# Designing a minibinder against the LeuA allosteric domain

The target is a Terrabacteria group protein containing the allosteric (dimerisation) domain of 2-isopropylmalate synthase, LeuA.

Target sequence: MTYNFAFASDSAFASDSSSTAADPFAARHGKSLPAGLRAECSAMSWTEFESTYAAMSGPIRLGAWSSEKIAPGRWTFEATLGLGERIQKASATSTGAISAMTSMLHDAGISLEILSFHQHQIGHRTATFIFTECDGRRSWAMGIAESSTESSLRAMTSAANRFSH

Starting binder sequence: QEDFDESEEFRRIRRAMRELLMELLERKNGSEIDEDNEDWQEAEEILDAFRAGEVNEAFDKFVRFIERLQ

Computed backbone of the complex, before any changes:
């Protein structure tokens, strides 16, 4: 569920979704973007920022997923991925959901490497920002969800879409 | 040219280490990880030691680093 609230009564003096800001995440949520991301998104509205970095549409889509610890350092991960017009269920055993997701994306032809990541709590949700590389190209992506794990998986999905043809 | 200078083995280690670090930080800290995060910076220093060929010392630091994060 998308979480759309403004801070306190003076949020009416901050930006709405259509006004631009030097740091659109800070304008909306009161916390700064990573410096590299802020540098490239200056003067974006929230709507522009979200559609650029946290795209809800694209050929790669994250469906239902689950993750379960089965031993120290061993996790099972299951997910349904949309890949264009295909829907594929996949599972993996790995060190966690992030490692499993990179393996699944790799198997789908998207060799994503996470170069850095950052997270902020925004109310009851977590926002994850990742800087990633795929085939020599680098970009930022963002995911927001109530769990930190899902926010990371959504960020990876958005990153994959930014690199997809 | 950059890819030509790095071994495939080093790239695999780098990926695995960064993914593991992200998973451990999420499980340990939950949510507030900024760009000045000291654990992420330490991981990058360990990777630099691997890149510089100081493999035994880098590996020892990596093991202790992971143990500390658990």
């Amino acid at each position: 569920m998308t979480y759309n609230f403004a801070f306190a009564s003076d949020s009416a003096f901050a930006s709405d979704s259509s006004s631009t800001a030097a740091d659109p995440f800070a304008a909306r949520h009161g916390k700064s973007l990573p410096a590299g991301l802020r540098a490239e998104c200056s003067a974006m509205s929230w709507t522009e920022f979200e559609s650029t970095y946290a795209a809800m549409s694209g050929p790669i889509r994250l469906g239902a997923w689950s993750s379960e610890k089965i031993a120290p350092g061993r996790w099972t991960f299951e997910a349904t991925l949309g890949l264009g017009e295909r829907i594929q269920k996949a599972s993996a055993t790995s060190t966690g959901a992030i490692s499993a997701m990179t393996s699944m994306l790799h198997d789908a032809g998207i060799s994503l490497e996470i170069l850095s990541f950052h997270q902020h709590q925004i109310g009851h949700r977590t926002a994850t920002f990742i800087f990633t590389e795929c085939d020599g190209r680098r970009s930022w992506a963002m995911g927001i969800a109530e769990s930190s794990t899902e926010s990371s998986l959504r960020a990876m999905t958005s990153a994959a879409n930014r690199f997809s043809h | 040219q950059e890819d030509f200078d790095e071994s495939e083995e080093f790239r695999r280690i780098r990926r695995a280490m960064r993914e593991l670090l992200m998973e451990l930080l999420e499980r340990k800290n939950g949510s507030e990880i900024d760009e000045d995060n000291e654990d992420w910076q330490e991981a990058e220093e360990i990777l630099d030691a691997f890149r510089a060929g100081e493999v035994n010392e880098a590996f020892d630091k990596f093991v202790r680093f992971i143990e500390r994060l658990q």

All structures and effects on binding described here are a model's predictions, plausible perhaps, but never measured.

## The first helix and the loop that follows

Trial 1 makes three substitutions in the binder's first helix: Glu19→Phe, Leu20→Ala and Arg27→Ala. Glu19 lies against target Ile98 and hydrogen-bonds to Thr102, Leu20 grazes target Thr95, and Arg27 rests on target Trp75 while bonding to the Thr95 backbone. The combination is expected to reduce affinity greatly. No reliable binding pose emerges. Lost hydrogen bonds may contribute, but no single substitution can be blamed. The starting design remains the current lead.

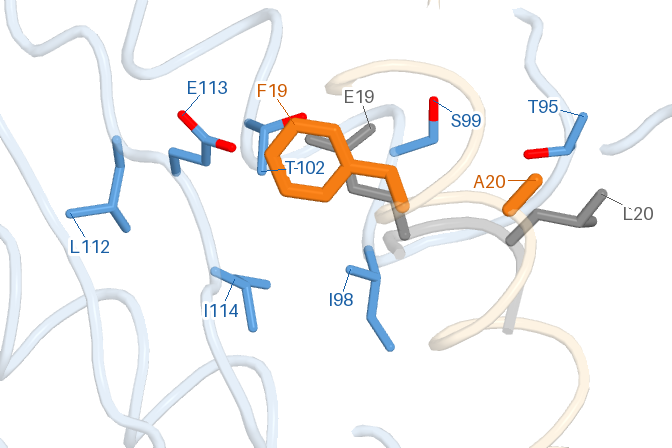
Glu19→Phe and Leu20→Ala are overlaid on the earlier pose, with old side chains gray, new ones orange and target residues, including Thr95, Ile98 and Thr102, blue. The close-ups each come from a single predicted structure, whose polar contacts are dashed; the discussion ignores those that don't recur across predictions.

Trial 2 combines Arg18→Gln, Glu23→Ile and Glu26→Leu. Arg18 forms a salt bridge with target Glu113, Glu23 hydrogen-bonds to target Thr95 and the backbone just beyond it, and Glu26 bonds to target Gln119 and Ser152. These changes are expected to reduce affinity, and the binder's placement becomes uncertain. Neither hydrocarbon side chain can reproduce glutamate's hydrogen bonds, which is a plausible cost.

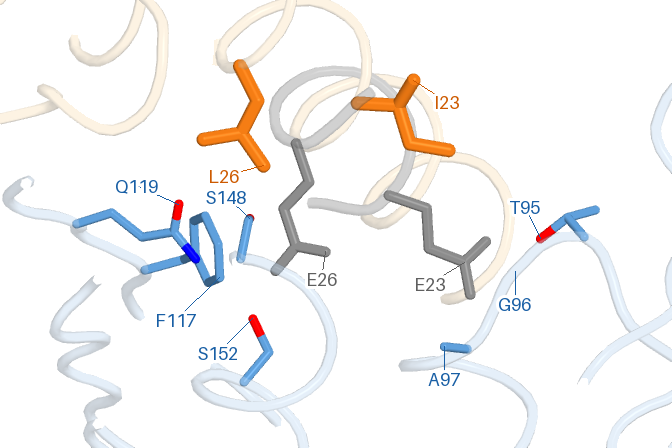
Glu23→Ile and Glu26→Leu appear with target Thr95, Gly96, Gln119 and Ser152.

Trial 3 makes only Met22→Leu. Met22 nestles among target Ile98, Ile114, Phe117 and Ser152. This substitution is expected to reduce affinity sharply, and it leaves no dependable pose. Both residues are hydrophobic, so shape probably matters: flexible, unbranched methionine may fit where branched leucine cannot.

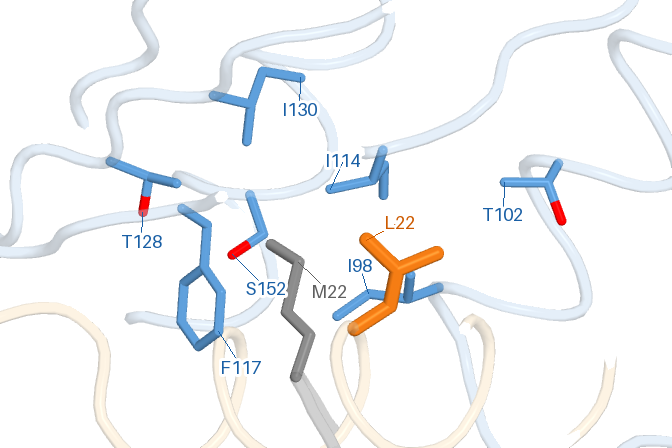
Met22→Leu is overlaid on the earlier pose among target Ile98, Ile114 and Phe117.

Trial 4 pairs Met22→Leu with Ser31→Gly. Met22 occupies the same hydrophobic patch, while Ser31, in the binder's loop, hydrogen-bonds to target Gln121 and the His120 backbone. The pair is expected to reduce affinity, again without a trustworthy pose. The penalty is smaller than with Leu22 alone, suggesting that Gly31 offsets part of it.

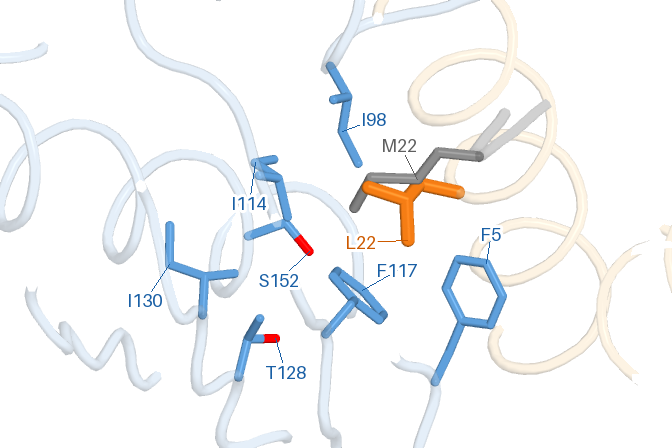
Met22→Leu is shown with target Phe5, Ile98, Ile114 and Phe117.

Trial 5 joins Glu19→Asn to Ser31→Gly, changing the residues that meet target Ile98 and Thr102, and His120 and Gln121, respectively. This is expected to enhance affinity, and both substitutions enter the current lead. Asn19 sits against target Ile98 and Ser99, while Gly31 has no persistent contact. The binder shifts, bringing its Arg18 against target Phe5 and its Leu21 and Met22 against target Phe7, though its Glu32 loses a salt bridge to target Lys31. Glycine's backbone freedom may permit this adjustment, and the shorter, neutral asparagine may also help.

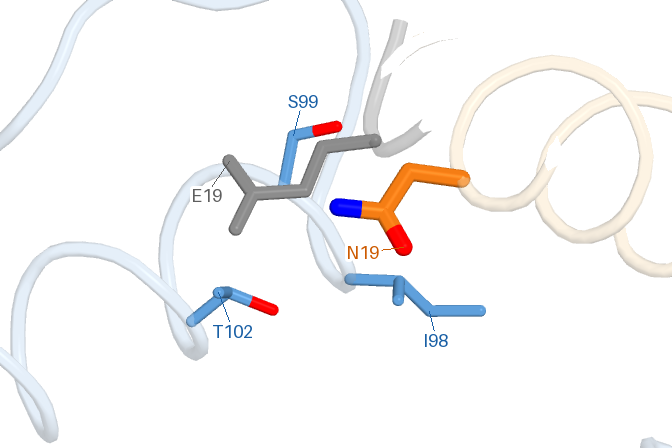
Glu19→Asn is shown beside target Ile98, Ser99 and Thr102.

## Around target Thr95 and Ser148

Trial 6 introduces Arg27→Met and Glu44→Met. Arg27 contacts target Trp75 and the Thr95 backbone, whereas Glu44, in the second helix, has no lasting target partner. A large reduction in affinity is expected, and the complex cannot be modelled with confidence. Losing a polar residue at position 27 could be responsible, but so could an indirect effect of Met44.

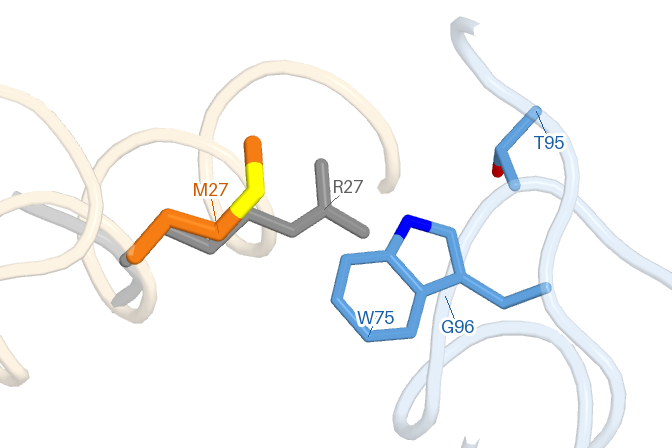
Arg27→Met appears with target Trp75, Thr95 and Gly96.

Trial 7 shortens one side chain with Glu23→Asp. Glu23 hydrogen-bonds to target Thr95 and Ser99 and to the backbone of Gly96, Ile98 and Ser99, where a loop enters a helix. The substitution is expected to enhance affinity and is carried forward. Asp23 keeps those bonds and adds the target Ala97 backbone, while binder Glu26 gains a bond to target Ser148. The first turn of a helix exposes backbone NH groups that welcome a carboxylate. Aspartate probably caps them with better geometry and less flexibility to give up.

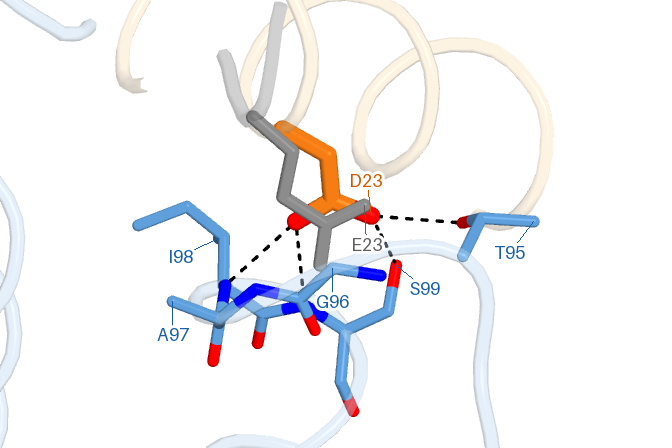
Glu23→Asp is shown against target Thr95 through Ser99.

Trial 8 makes Leu20→Ile, at a first-helix position resting on target Thr95. It is expected to reduce affinity, so the current lead keeps leucine. Ile20 still touches Thr95. Elsewhere, binder Asn19 gains a bond to target Thr102, and binder Leu69 leaves target Gly73. These contacts do not clearly explain the result.

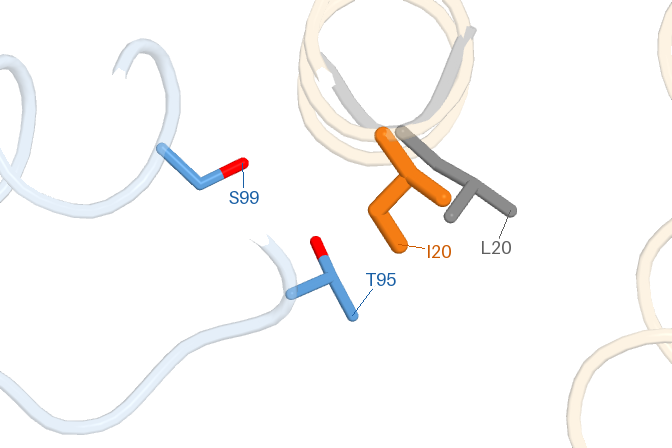
Leu20→Ile appears beside target Thr95 and Ser99.

Trial 9 combines Leu20→Ile, Glu26→Gln and Gly30→Pro. In the current lead, Leu20 touches target Thr95, Glu26 hydrogen-bonds to target Ser148 and Thr149, and loop residue Gly30 skims Ser148. Together they are expected to enhance affinity, and all three are kept.

The pose shifts, and Gln26 lies against target Phe117 and Ser148 while bonding to Gln119 and Ser152. Ile20 stays on Thr95, and Pro30 makes only glancing contact. Binder Arg14 takes over the salt bridge to target Glu113 from Arg18, which now bonds to the target Leu115 backbone. Glutamine's ability to both donate and accept hydrogen bonds may suit this site, and proline may steady the loop, but their contributions cannot be separated.

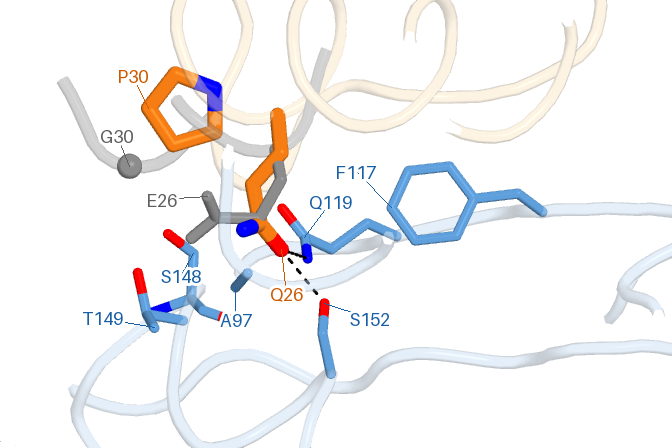
Glu26→Gln and Gly30→Pro are shown with target Phe117, Gln119, Ser148 and Ser152.

Trial 10 makes Asp23→Glu and Trp40→Ala. Asp23 caps the target helix, while Trp40, on the binder's second helix, leans on target His118 and bonds to the Phe117 backbone. The pair is expected to reduce affinity. Glu23 keeps backbone bonds to target Ala97 and Ile98 but loses the bonds to Thr95, Gly96 and Ser99, and Ala40 makes no stable contact. Poorer capping would agree with trial 7, though removing the indole ring may also matter.

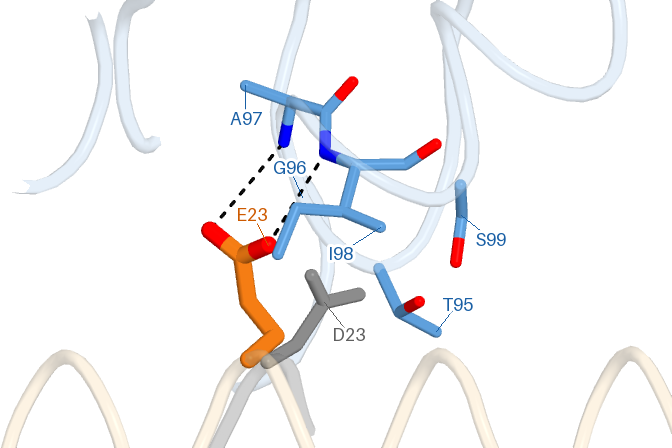
Asp23→Glu is shown with target Thr95 through Ser99.

## Along the target strand at His118

Trial 11 brings Asn29→Tyr, Glu35→Asp and Gln70→Leu. In the binder's loop, Asn29 brushes target Gln119, and Glu35 both hydrogen-bonds to and lies against target His118. Terminal Gln70 has no regular partner. A reduction in affinity is expected. Tyr29 and Leu70 add no firm contact, and Asp35 retains only the hydrogen bond. Binder Gln26 gains packing with target Gln119 but leaves Phe117, and binder Trp40 loses its backbone bond, so a looser fit along the strand may be the cause.

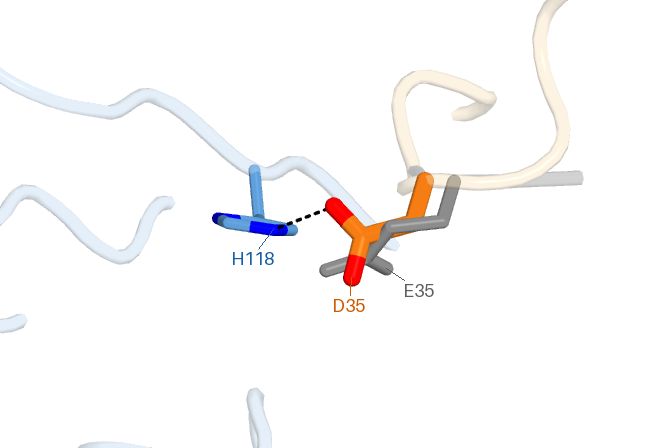
Glu35→Asp appears next to target His118.

Trial 12 combines Glu35→Asp, Trp40→Tyr and Asp60→Arg. Glu35 and Trp40 both meet target His118, while Asp60, in the third helix, has no steady partner on the target. Affinity is expected to stay about the same, and the current lead stands. Asp35 and Tyr40 only graze the strand, and Arg60 remains unengaged. The hydrogen bonds from positions 35 and 40 therefore seem dispensable, at least in this combination.

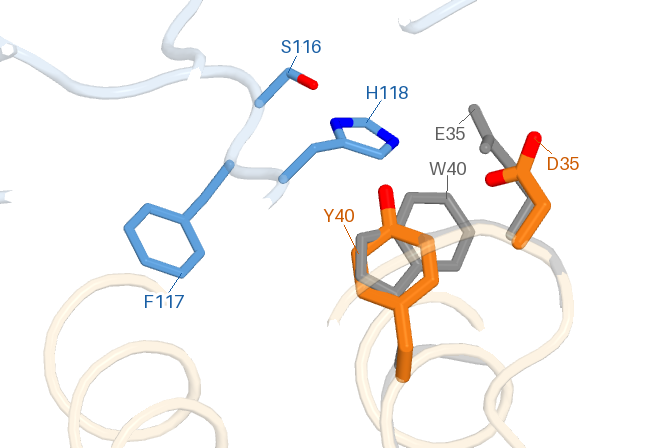
Trp40→Tyr and Glu35→Asp are shown with target Ser116, Phe117 and His118.

Trial 13 makes Glu32→Gln, at a loop residue whose backbone hydrogen-bonds to that of target Gln119. Essentially no change in affinity is expected, and Glu32 stays. Gln32 makes the same bond, which likely explains the tolerance: this contact does not use the side chain.

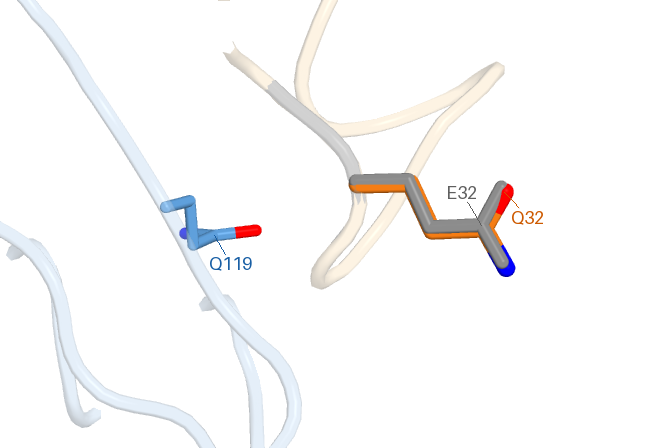
Glu32→Gln appears beside target Gln119.

Trial 14 introduces Gln26→Leu, Ile33→Phe and Glu35→Arg. Gln26 bonds to target Gln119 and Ser152, Ile33 lies along target Phe117 through Gln119, and Glu35 bonds to target His118. The set is expected to reduce affinity substantially. Leu26 touches only target Ser148, Arg35 scarcely reaches His118, and binder Asp34 and Trp40 also lose strand contacts. Phe33 preserves isoleucine's contacts, including a backbone bond to Gln119. Losing the polar group at position 26 is a reasonable suspect, as in trial 2, but neither trial isolates it.

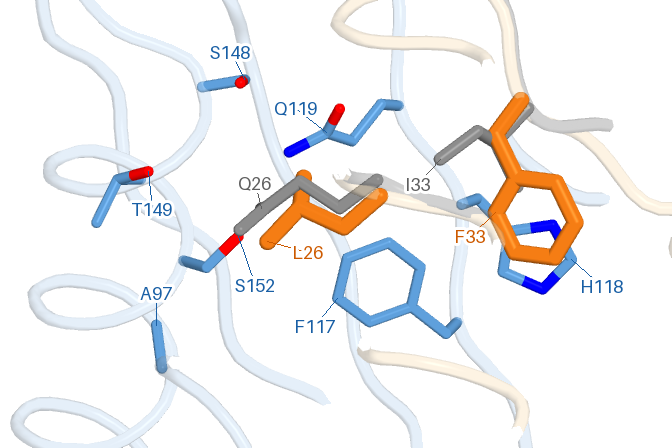
Gln26→Leu and Ile33→Phe are shown with target Phe117, His118, Gln119 and Ser152.

## The Thr95 region and the interface margins

Trial 15 pairs Arg27→Glu with Trp40→Tyr. Arg27 meets target Trp75 and Thr95, and Trp40 meets target Phe117 and His118. Expected affinity is roughly unchanged, so neither is adopted. Glu27 stays against Trp75 and forms a salt bridge with target Lys69, while Tyr40 hydrogen-bonds to His118. These new interactions may compensate for the lost bonds to the target backbone.

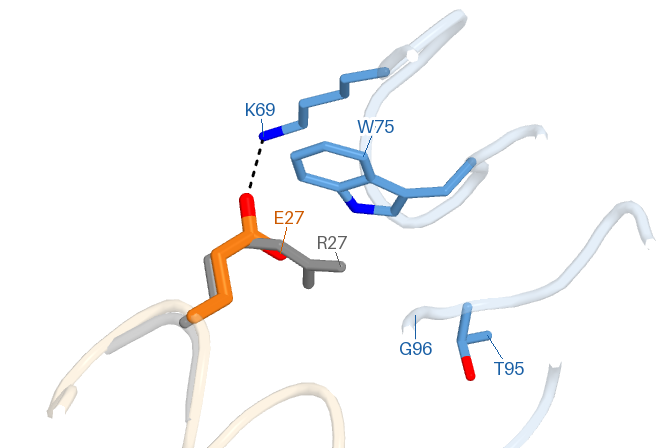
Arg27→Glu appears with target Lys69, Trp75 and Thr95.

Trial 16 makes Ile20→Leu, restoring the starting residue against target Thr95. The reversal is expected to reduce affinity. Leu20 touches the same partner, so the contacts offer no explanation. Trial 8 favored leucine, which suggests that the preference here depends on Gln26, Pro30 or the pose that comes with them.

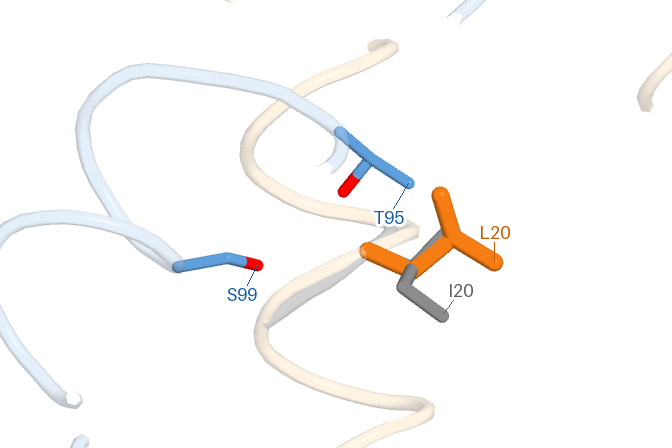
Ile20→Leu is shown beside target Thr95 and Ser99.

Trial 17 makes Glu2→Pro near the binder's amino terminus and Glu44→Gln in its second helix. Neither glutamate consistently touches the target. Affinity is expected to hold about level, and the current lead is retained. The replacements also stay off the interface, which probably accounts for the lack of effect.

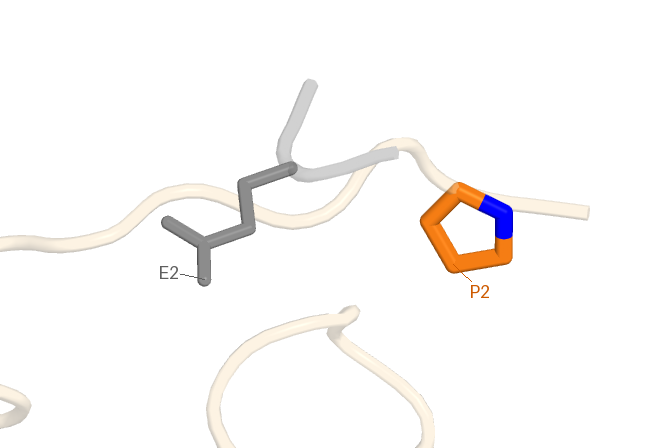
Glu2→Pro is shown with the old binder overlaid on the new pose and no target residue close enough to draw.

Trial 18 combines Asp23→Thr, Pro30→Val and Glu35→Gln. Asp23 bonds across target Thr95 through Ser99, Pro30 skims target Gln119 and Ser148, and Glu35 engages target His118. This is expected to reduce affinity severely, and no convincing pose remains. Threonine probably cannot replace the carboxylate cap, although the two loop substitutions may share responsibility.

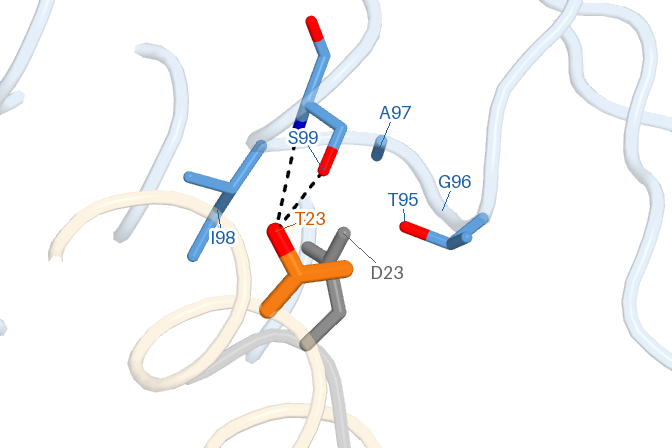
Asp23→Thr appears with target Thr95 through Ser99.

Trial 19 makes Ala16→Asp in the first helix and Gln70→Leu at the terminus, two positions without sustained target contact. No appreciable change in affinity is expected, and neither is kept. Asp16 finds no partner, and Leu70 merely brushes target Gly73, probably too lightly to matter. Since Leu70 is tolerated here and Asp35 in trial 12, suspicion for trial 11 falls tentatively on Tyr29.

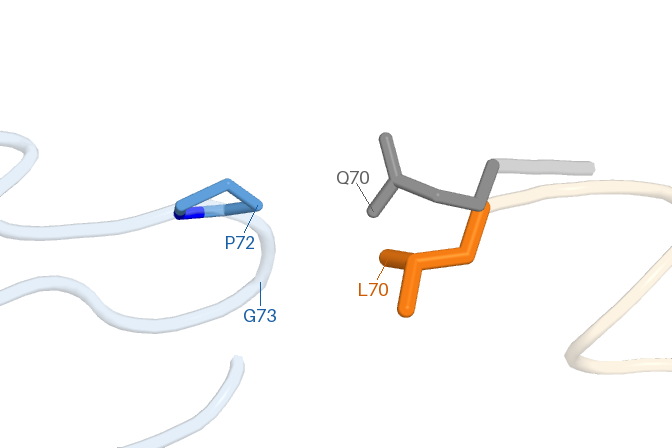
Gln70→Leu is shown near target Pro72 and Gly73.

## The whole interface

The best design comes from trial 9 and carries Glu19→Asn, Leu20→Ile, Glu23→Asp, Glu26→Gln, Gly30→Pro and Ser31→Gly. Together these are expected to enhance affinity greatly over the start, and the interface is modelled with confidence.

Final binder sequence: QEDFDESEEFRRIRRAMRNILMDLLQRKNPGEIDEDNEDWQEAEEILDAFRAGEVNEAFDKFVRFIERLQ

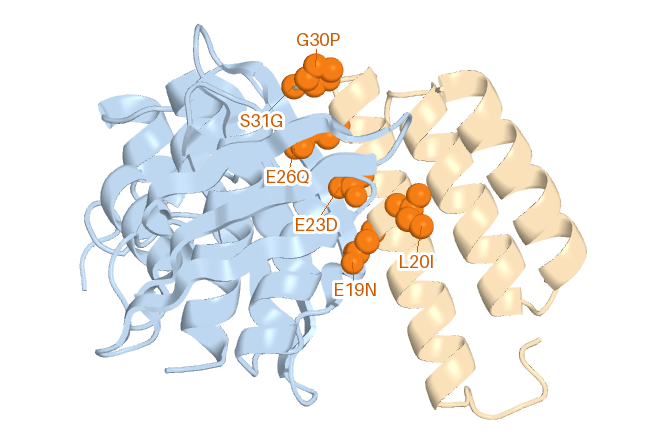
The final complex shows the target in pale blue and the binder in pale orange, with side chains that differ from the start as orange spheres.

The predictions favor a first helix that presents methionine at position 22 to target Ile98, Ile114 and Phe117, and aspartate at 23 to the start of the target helix beyond Thr95. At 26 they favor a polar side chain that reaches target Gln119 and Ser152, with Gln26 doing best in company with Ile20 and Pro30. Binder Asn19 bonds to target Thr102, and arginines at 14, 15 and 18 engage target Glu113 through Leu115.

In the binder's loop, the favored arrangement pairs the backbone of Gly31 through Ile33 with the target strand, with hydrophobic Ile33 lying along it. There is more latitude at binder position 32, at 27, where either arginine or glutamate finds a partner, and at 40, where tryptophan or tyrosine serves.

The predictions argue most directly against leucine at 22, and against leucine at 20 once Gln26 and Pro30 are present. Aspartate at 23 is preferred over the longer glutamate. Combined substitutions also caution, less conclusively, against removing that carboxylate, placing nonpolar side chains at 26 or 27, or cutting position 40 back to alanine.